# Shaping a helical binder for the ribonuclease P protein

A phenylalanine sits amid lysines on one face of the ribonuclease P protein component from Acholeplasma. That face is the target of an 83-residue minibinder.

Target sequence: MKRVYSIKSKNELDLVFKEKKSVGNGYFVIYFIPHETPHFKYAISIGKKFGNAVERNQAKRRLRYIVSNYSNYINPKYRFVIVVRPQSNLLPYDLIKENITKLLIKAKLIEKEAQN

Starting binder: FPELDRIIRGLRRVRNEDDFLDLMFEYQDIKDRLEREFRRRFRRARSRRGRREVEREFREFERKVEEIMRLAGKLFRKFMLRQ

Computed backbone of the complex, before any changes:
């Protein structure tokens, strides 16, 4: 995923959490808000209880890959943060993708037709 | 809303990222359950007075959620951006 899609400032991060919108399941929580830019922005948060630095970096790479595959389908007027629960560490890639996709649909960040 | 009040108290005292994220995961579970309960209560309210009472309680719920998200925003900034 290109850096232009990343949340990079305190102000952008603060806006996401000020709007009180979130969806979650047993593995992930997504916080999201609408905003008016030409493209979406996002960030990934993983605590140390998830695993060591290698495991956390691998999880981030997998999540970035999933988001990049949806980049043409994600509503460009949103910012969001994906927060990773520690119990997701043991999930194979396909289940990570499935769980993230369900949350993106629930949040209306993508349409159900965008699944692949 | 004693479960949300506990989360608020925890967020004010939390000192590390893992405990913060644990509180936020617990908060998400509580919020999802309470929203389901409110949706059910809105559907079942049959009188104007009953609907107003559910609305009043929902506004209180929303105020607690706002406080939690205000605290969470500060803590995400503290732990995620490495200030």
């Amino acid at each position: 995923m290109k850096r232009v899609y990343s949340i990079k400032s305190k102000n952008e991060l603060d806006l996401v959490f000020k709007e009180k919108k979130s969806v979650g399941n047993g593995y992930f929580v997504i916080y999201f808000i609408p905003h008016e830019t030409p493209h979406f922005k996002y960030a990934i948060s993983i605590g140390k209880k998830f695993g060591n630095a290698v495991e956390r970096n691998q999880a981030k790479r997998r999540l970035r890959y999933i988001v990049s595959n949806y980049s043409n389908y994600i509503n460009p007027k949103y910012r969001f943060v994906i927060v990773v629960r520690p119990q997701s560490n043991l999930l194979p890639y396909d289940l990570i993708k499935e769980n993230i996709t369900k949350l993106l649909i629930k949040a209306k960040l993508i349409e159900k037709e965008a699944q692949n | 809303f004693p479960e949300l009040d506990r989360i608020i108290r925890g967020l004010r005292r939390v000192r590390n990222e893992d405990d913060f994220l644990d509180l936020m995961f617990e908060y998400q579970d509580i919020k999802d359950r309470l929203e389901r309960e409110f949706r059910r209560r809105f559907r079942r309210a049959r009188s104007r007075r009953g609907r107003r009472e559910v609305e009043r309680e929902f506004r209180e719920f929303e105020r607690k959620v706002e406080e939690i998200m205000r605290l969470a925003g500060k803590l995400f900034r503290k732990f995620m951006l490495r200030q």

All structures and binding effects here are model predictions, not experimental findings. Each variant edits the binder and is compared with the working design, the best one so far.

## 1. R77T + L81F

Is R77T + L81F predicted to weaken binding? No, it strengthens it, and this becomes the working design.

In the binder's closing loop, leucine 81 touches target K10 and L13, while phenylalanine also reaches K8 and S9. On helix 3, threonine 77 stays against K10 but gives up arginine's salt bridge to target D14. The broad ring may outweigh that loss, though neither edit is tested alone.

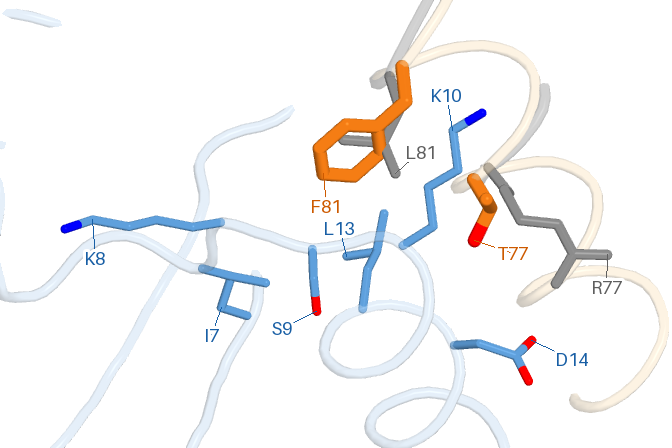
L81F + R77T beside target K8, S9, K10, L13 and D14, with old side chains gray, new ones orange and target residues blue. These views use one predicted model apiece and draw its polar contacts as dashes; the text goes by what most predictions agree on, which may be fewer bonds.

## 2. F25L + Q28R + E62P + T77V

Does F25L + Q28R + E62P + T77V tend to improve or spoil predicted binding? It spoils it badly.

The binder shifts. On helix 2, leucine 25 loses the ring's contacts with target V84 and P86, and arginine 28 trades V29 for V23. On helix 3, proline 62 forfeits a salt bridge to target K20, and valine 77 leaves K10. Proline may also distort the helix.

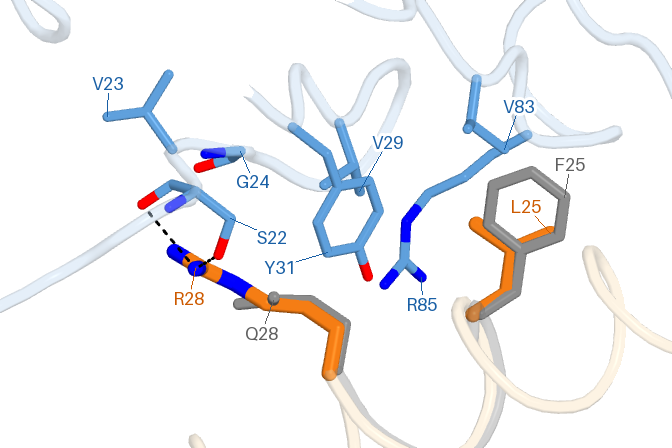
Q28R + F25L near target S22, V23, V29, V83 and R85, with the old binder laid onto the new pose.

## 3. D29Q + F81M

Is it correct that D29Q + F81M outperforms the working design in modelled binding? No, it falls far behind, with no reliable binding arrangement.

Glutamine on helix 2 lacks the charge that pairs D29 with target R85, and methionine replaces the ring covering target K8, S9, K10 and L13. Either loss could be responsible.

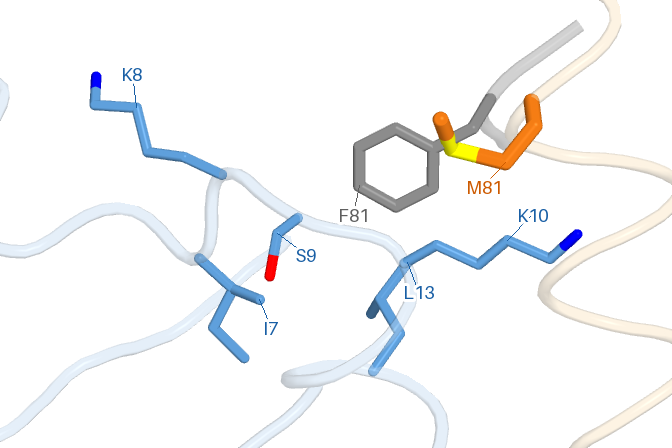
F81M beside target K8, S9, K10 and L13.

## 4. D18E

What would you expect D18E to do to binding strength? Probably weaken it.

Aspartate 18, on helix 2, hydrogen-bonds to the backbone of target K48 and K49. Glutamate keeps the K48 bond and touches G47, but loses K49. The shorter acid seems to fit better in this design.

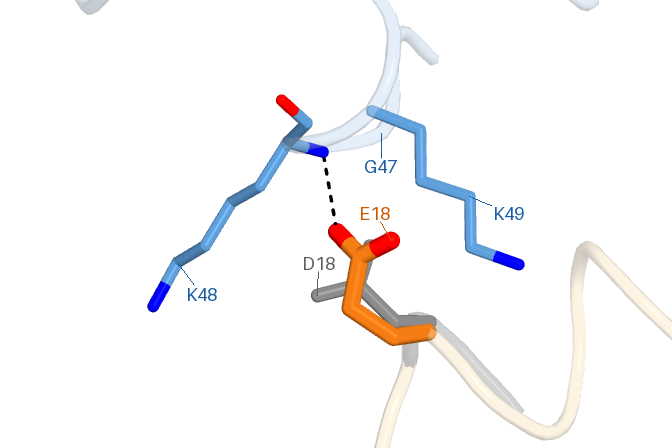
D18E near target G47, K48 and K49, with the old binder laid onto the new pose.

## 5. M69F

Is M69F predicted to be affinity-enhancing, affinity-reducing or affinity-neutral? Affinity-enhancing, so it joins the working design.

Methionine 69, on helix 3, rests against target F17 and Y31. Phenylalanine keeps both and adds K20 and K21. A flat ring plausibly suits the aromatic neighbours and the hydrocarbon stems of the lysines.

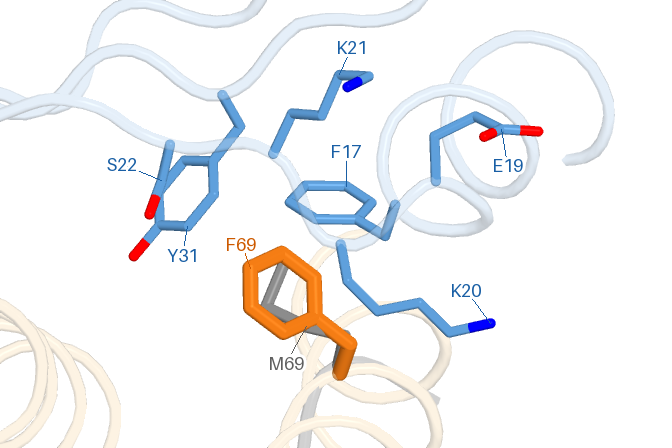
M69F among target F17, K20, K21 and Y31.

## 6. F76W

Does F76W weaken computed binding? Yes, greatly.

Phenylalanine 76, on helix 3, meets target F17, Y31 and V83. Tryptophan keeps Y31 and finds V81, but leaves F17 and V83. The binder moves, losing contacts with target K20 and K49, which suggests the larger ring does not fit.

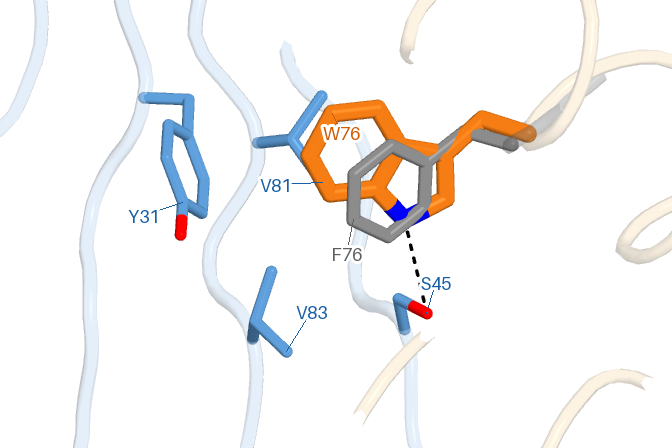
F76W near target Y31, V81 and V83, with the old binder laid onto the new pose.

## 7. E17A + D18E + E62D + F76M

Does E17A + D18E + E62D + F76M improve or spoil binding in the model? It improves it, and all four edits enter the working design.

Methionine 76 keeps target F17 and exchanges Y31 and V83 for L13, while binder A72 now meets F17. Aspartate 62 forms a salt bridge to target K20, where glutamate had no lasting contact in the preceding design. On helix 2, alanine 17 removes an acid that only grazed target S45 and I46, and glutamate 18 again loses the K49 backbone bond. Since D18E alone was unfavourable, the other edits may compensate for it or change its setting.

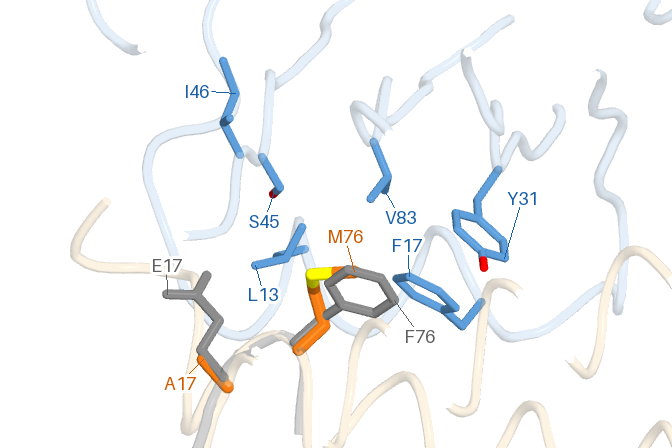
F76M + E17A near target L13, F17, Y31, S45, I46 and V83.

## 8. L21F + K74L

Is L21F + K74L predicted to outperform the working design? No, it does far worse.

Leucine 21, on helix 2, only skims target G47 and V83, whereas phenylalanine presses against them. Position 74, on helix 3, brushes target D14 with either side chain. Crowding at 21 or the lost charge at 74 might matter, but the contacts do not explain the drop.

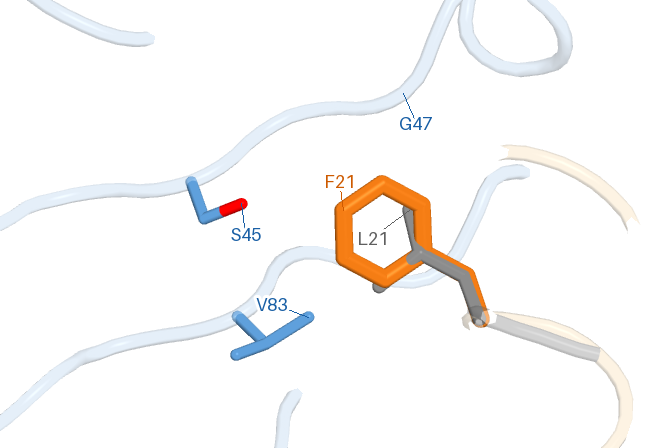
L21F beside target S45, G47 and V83.

## 9. F69D + K74Q

What should we expect F69D + K74Q to do to binding? Probably weaken it severely, as no dependable placement emerges.

Aspartate puts a small, charged group where the ring lay against target F17 and Y31. That seems likelier to hurt than glutamine replacing a lysine that scarcely reaches target D14.

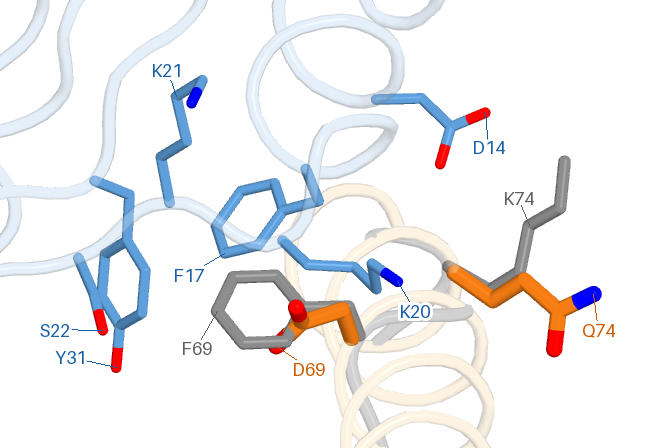
F69D + K74Q near target D14, F17, K20 and Y31, laid onto the earlier design's pose.

## 10. F25D + T77H + M80Q + F81L

How would you categorise the predicted effect of F25D + T77H + M80Q + F81L on affinity? Strongly reducing, with no trustworthy complex.

Aspartate replaces the ring against target V29, V83, V84 and R85. Histidine adds bulk by target K10, L13 and D14, glutamine makes helix 3 more polar by S45, and leucine removes the ring at 81. Lost hydrophobic coverage is a plausible cause.

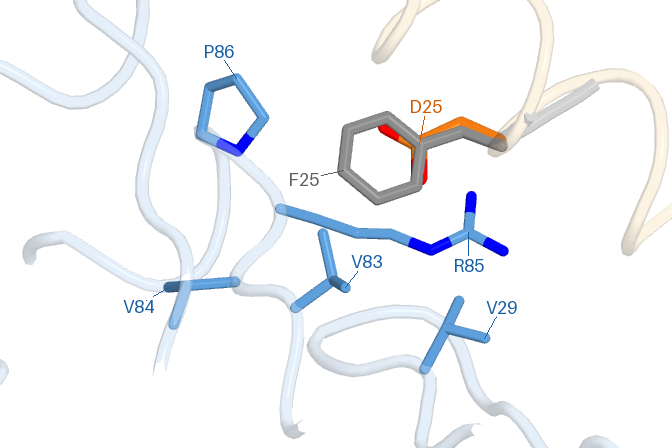
F25D near target V29, V83, V84 and R85, laid onto the earlier design's pose.

## 11. Q28H + F69E + T77E + F81A

Does Q28H + F69E + T77E + F81A weaken modelled binding? Yes, drastically, leaving the binder's position uncertain.

The rings at 69 and 81 disappear, glutamate 77 brings negative charge near target D14, and histidine replaces the glutamine bonded to target S22. No single edit can be blamed.

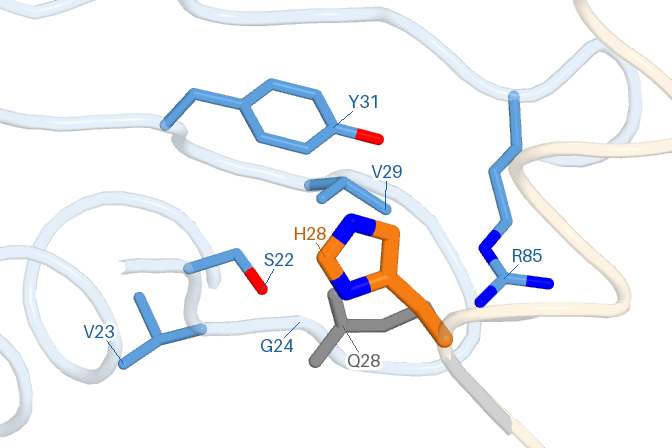
Q28H near target S22, G24 and V29, laid onto the earlier design's pose.

## 12. Q28H

Does Q28H alone tend to improve or spoil predicted binding? It spoils it considerably.

Histidine keeps contact with target G24 and V29 and adds V23, but hydrogen-bonds to the G24 backbone instead of S22. Binder K31 also loses its bond to the S22 backbone. The rigid ring seems a poor substitute for glutamine's flexible reach toward that serine.

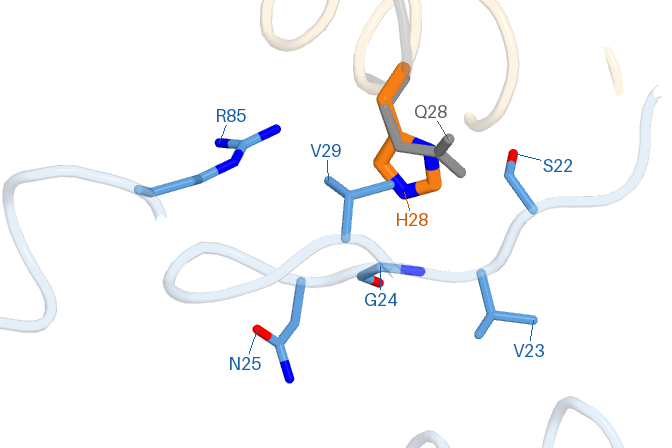
Q28H beside target S22, V23, G24 and V29.

## 13. D62E + F69Y

Is it correct that D62E + F69Y beats the working design in computed binding? No, it trails by a wide margin.

Glutamate 62 loses the salt bridge to target K20. Tyrosine 69 keeps target F17, K20 and Y31 and hydrogen-bonds to S22, but leaves K21. Either the missing bridge or the added hydroxyl could be costly.

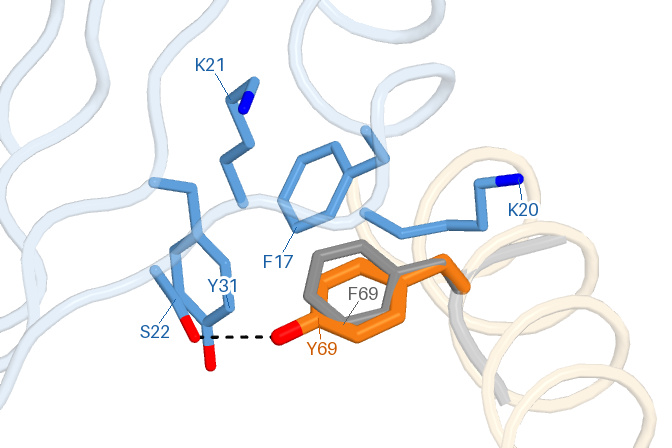
F69Y among target F17, K20, K21, S22 and Y31.

## 14. F69L

What would you expect F69L to do to binding strength? Probably weaken it a great deal.

Leucine retains target F17 and K20 but misses K21 and Y31, and binder K31 loses its bond to target S22. Being hydrophobic is apparently not enough here without the ring's breadth.

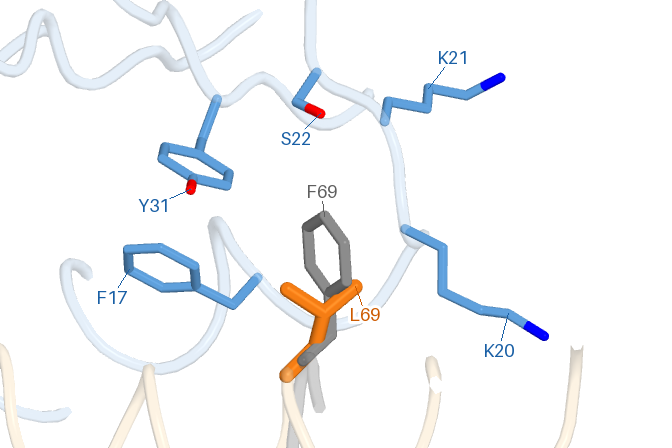
F69L near target F17, K20, K21 and Y31.

## 15. D62P + V65Y + E66D + F81Y

Is D62P + V65Y + E66D + F81Y expected to enhance affinity, reduce it or leave it alone? Reduce it.

Around target K20, on the binder's helix 3, proline 62 loses the salt bridge, aspartate 66 gains one, and tyrosine 65 makes less contact than valine. Tyrosine 81 preserves the ring's contacts and bonds to the target K8 backbone. Helix strain from proline may offset the gains.

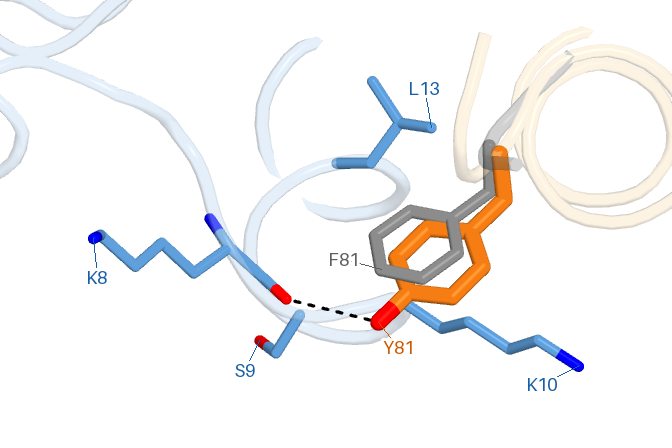
F81Y beside target K8, S9, K10 and L13.

## 16. E18D + F25Y

Does E18D + F25Y weaken predicted binding? Yes, it does.

Aspartate 18 recovers the bond to the target K49 backbone. Tyrosine 25 bonds to the target V84 backbone and touches P86, but leaves V29. Aspartate was the better choice when position 18 changed alone, so tyrosine is the likelier cause, although the surroundings have since changed.

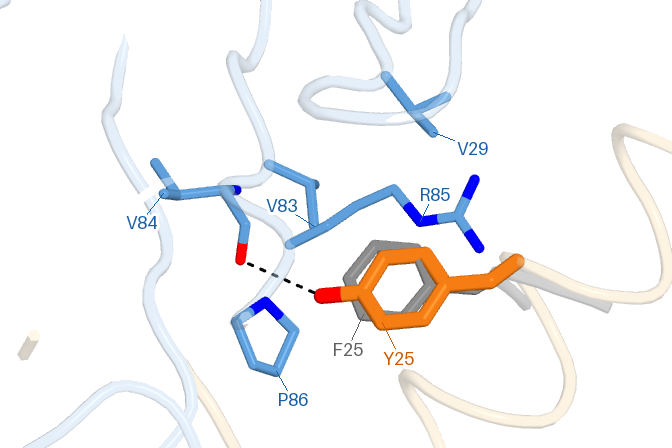
F25Y among target V29, V83, V84, R85 and P86.

## 17. E18D + D22E + F69M + T77R

Does E18D + D22E + F69M + T77R improve or spoil modelled binding? It spoils it severely.

The binder shifts. On helix 2, aspartate 18 holds only target K48, and glutamate 22 touches K49 without the former salt bridge. Methionine 69 retains only target Y31, while arginine 77 finds no lasting partner. Undoing M69F probably contributes.

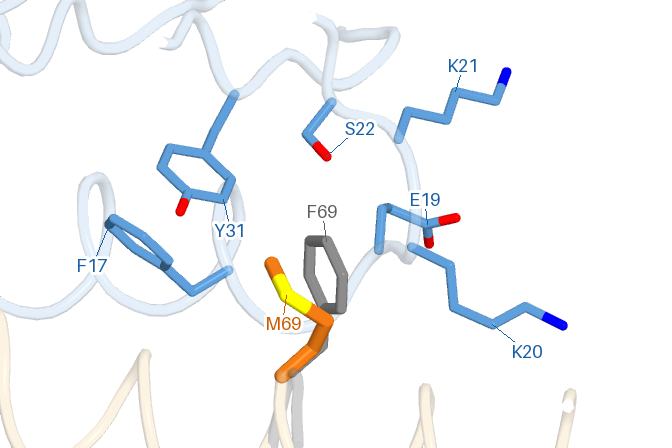
F69M near target F17, K20, K21 and Y31.

## 18. L21M

Is L21M predicted to outperform the working design? No, it falls well short.

Methionine settles against target I46 and G47, where leucine only grazed G47 and V83, and binder M80 loses target S45. As with phenylalanine, closer contact here brings no benefit, perhaps because it displaces neighbours.

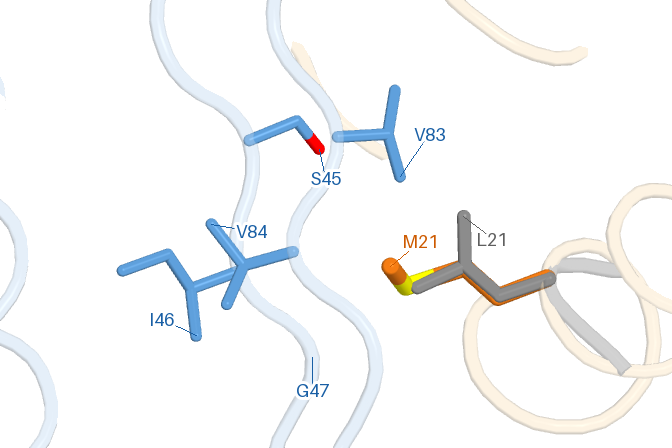
L21M beside target S45, I46, G47 and V83.

## 19. Q28E + V65G

What might Q28E + V65G be expected to do to binding? Probably nothing much, so the working design stays.

Glutamate 28 keeps the hydrogen bond to target S22 and adds one to Y31, although binder K31 lets go of S22. Glycine 65 gives up most of valine's contact with target K20. The effects may be small or may cancel.

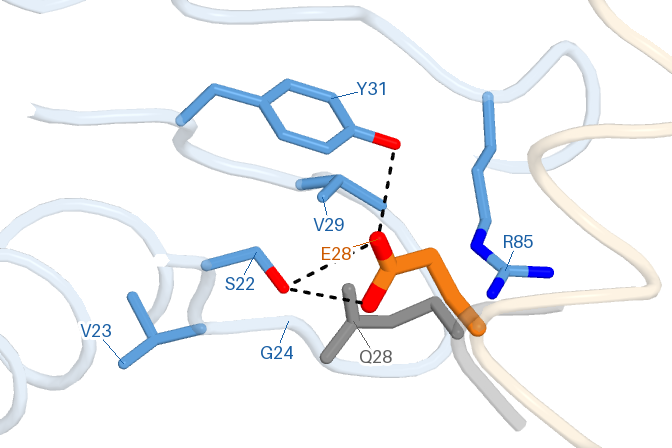
Q28E near target S22, G24, V29 and Y31.

## What this target wants

The best design is variant 7, which carries E17A + D18E + E62D + M69F + F76M + R77T + L81F and is predicted to bind far better than the start.

Final binder: FPELDRIIRGLRRVRNAEDFLDLMFEYQDIKDRLEREFRRRFRRARSRRGRREVEREFREFDRKVEEIFRLAGKLMTKFMFRQ

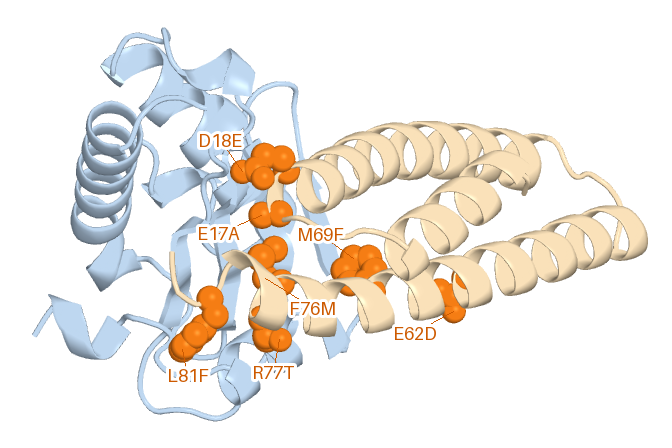
The final complex, with the target pale blue, the binder pale orange and side chains that differ from the start as orange spheres.

The predictions favor phenylalanine at three binder positions: 69 against target F17, K20, K21 and Y31; 25 against V29, V83, V84 and R85; and 81 against K8, S9, K10 and L13. The evidence is firmest at 69, which was edited alone. Methionine 76 and threonine 77 complete the cover over target L13.

Around these, the predictions favor acids facing the target's basic residues: binder 18 at the K48 backbone, D22 at K49, D29 at R85 and D62 at K20. Position 28 appears to need a flexible hydrogen-bonding partner for target S22, such as glutamine or possibly glutamate.

They argue against tryptophan at 76, histidine at 28, leucine at 69 and replacing leucine 21 with longer side chains. From combined edits only, they also caution against acids in place of the rings and proline at 62. Extra contacts alone do not ensure better predicted binding.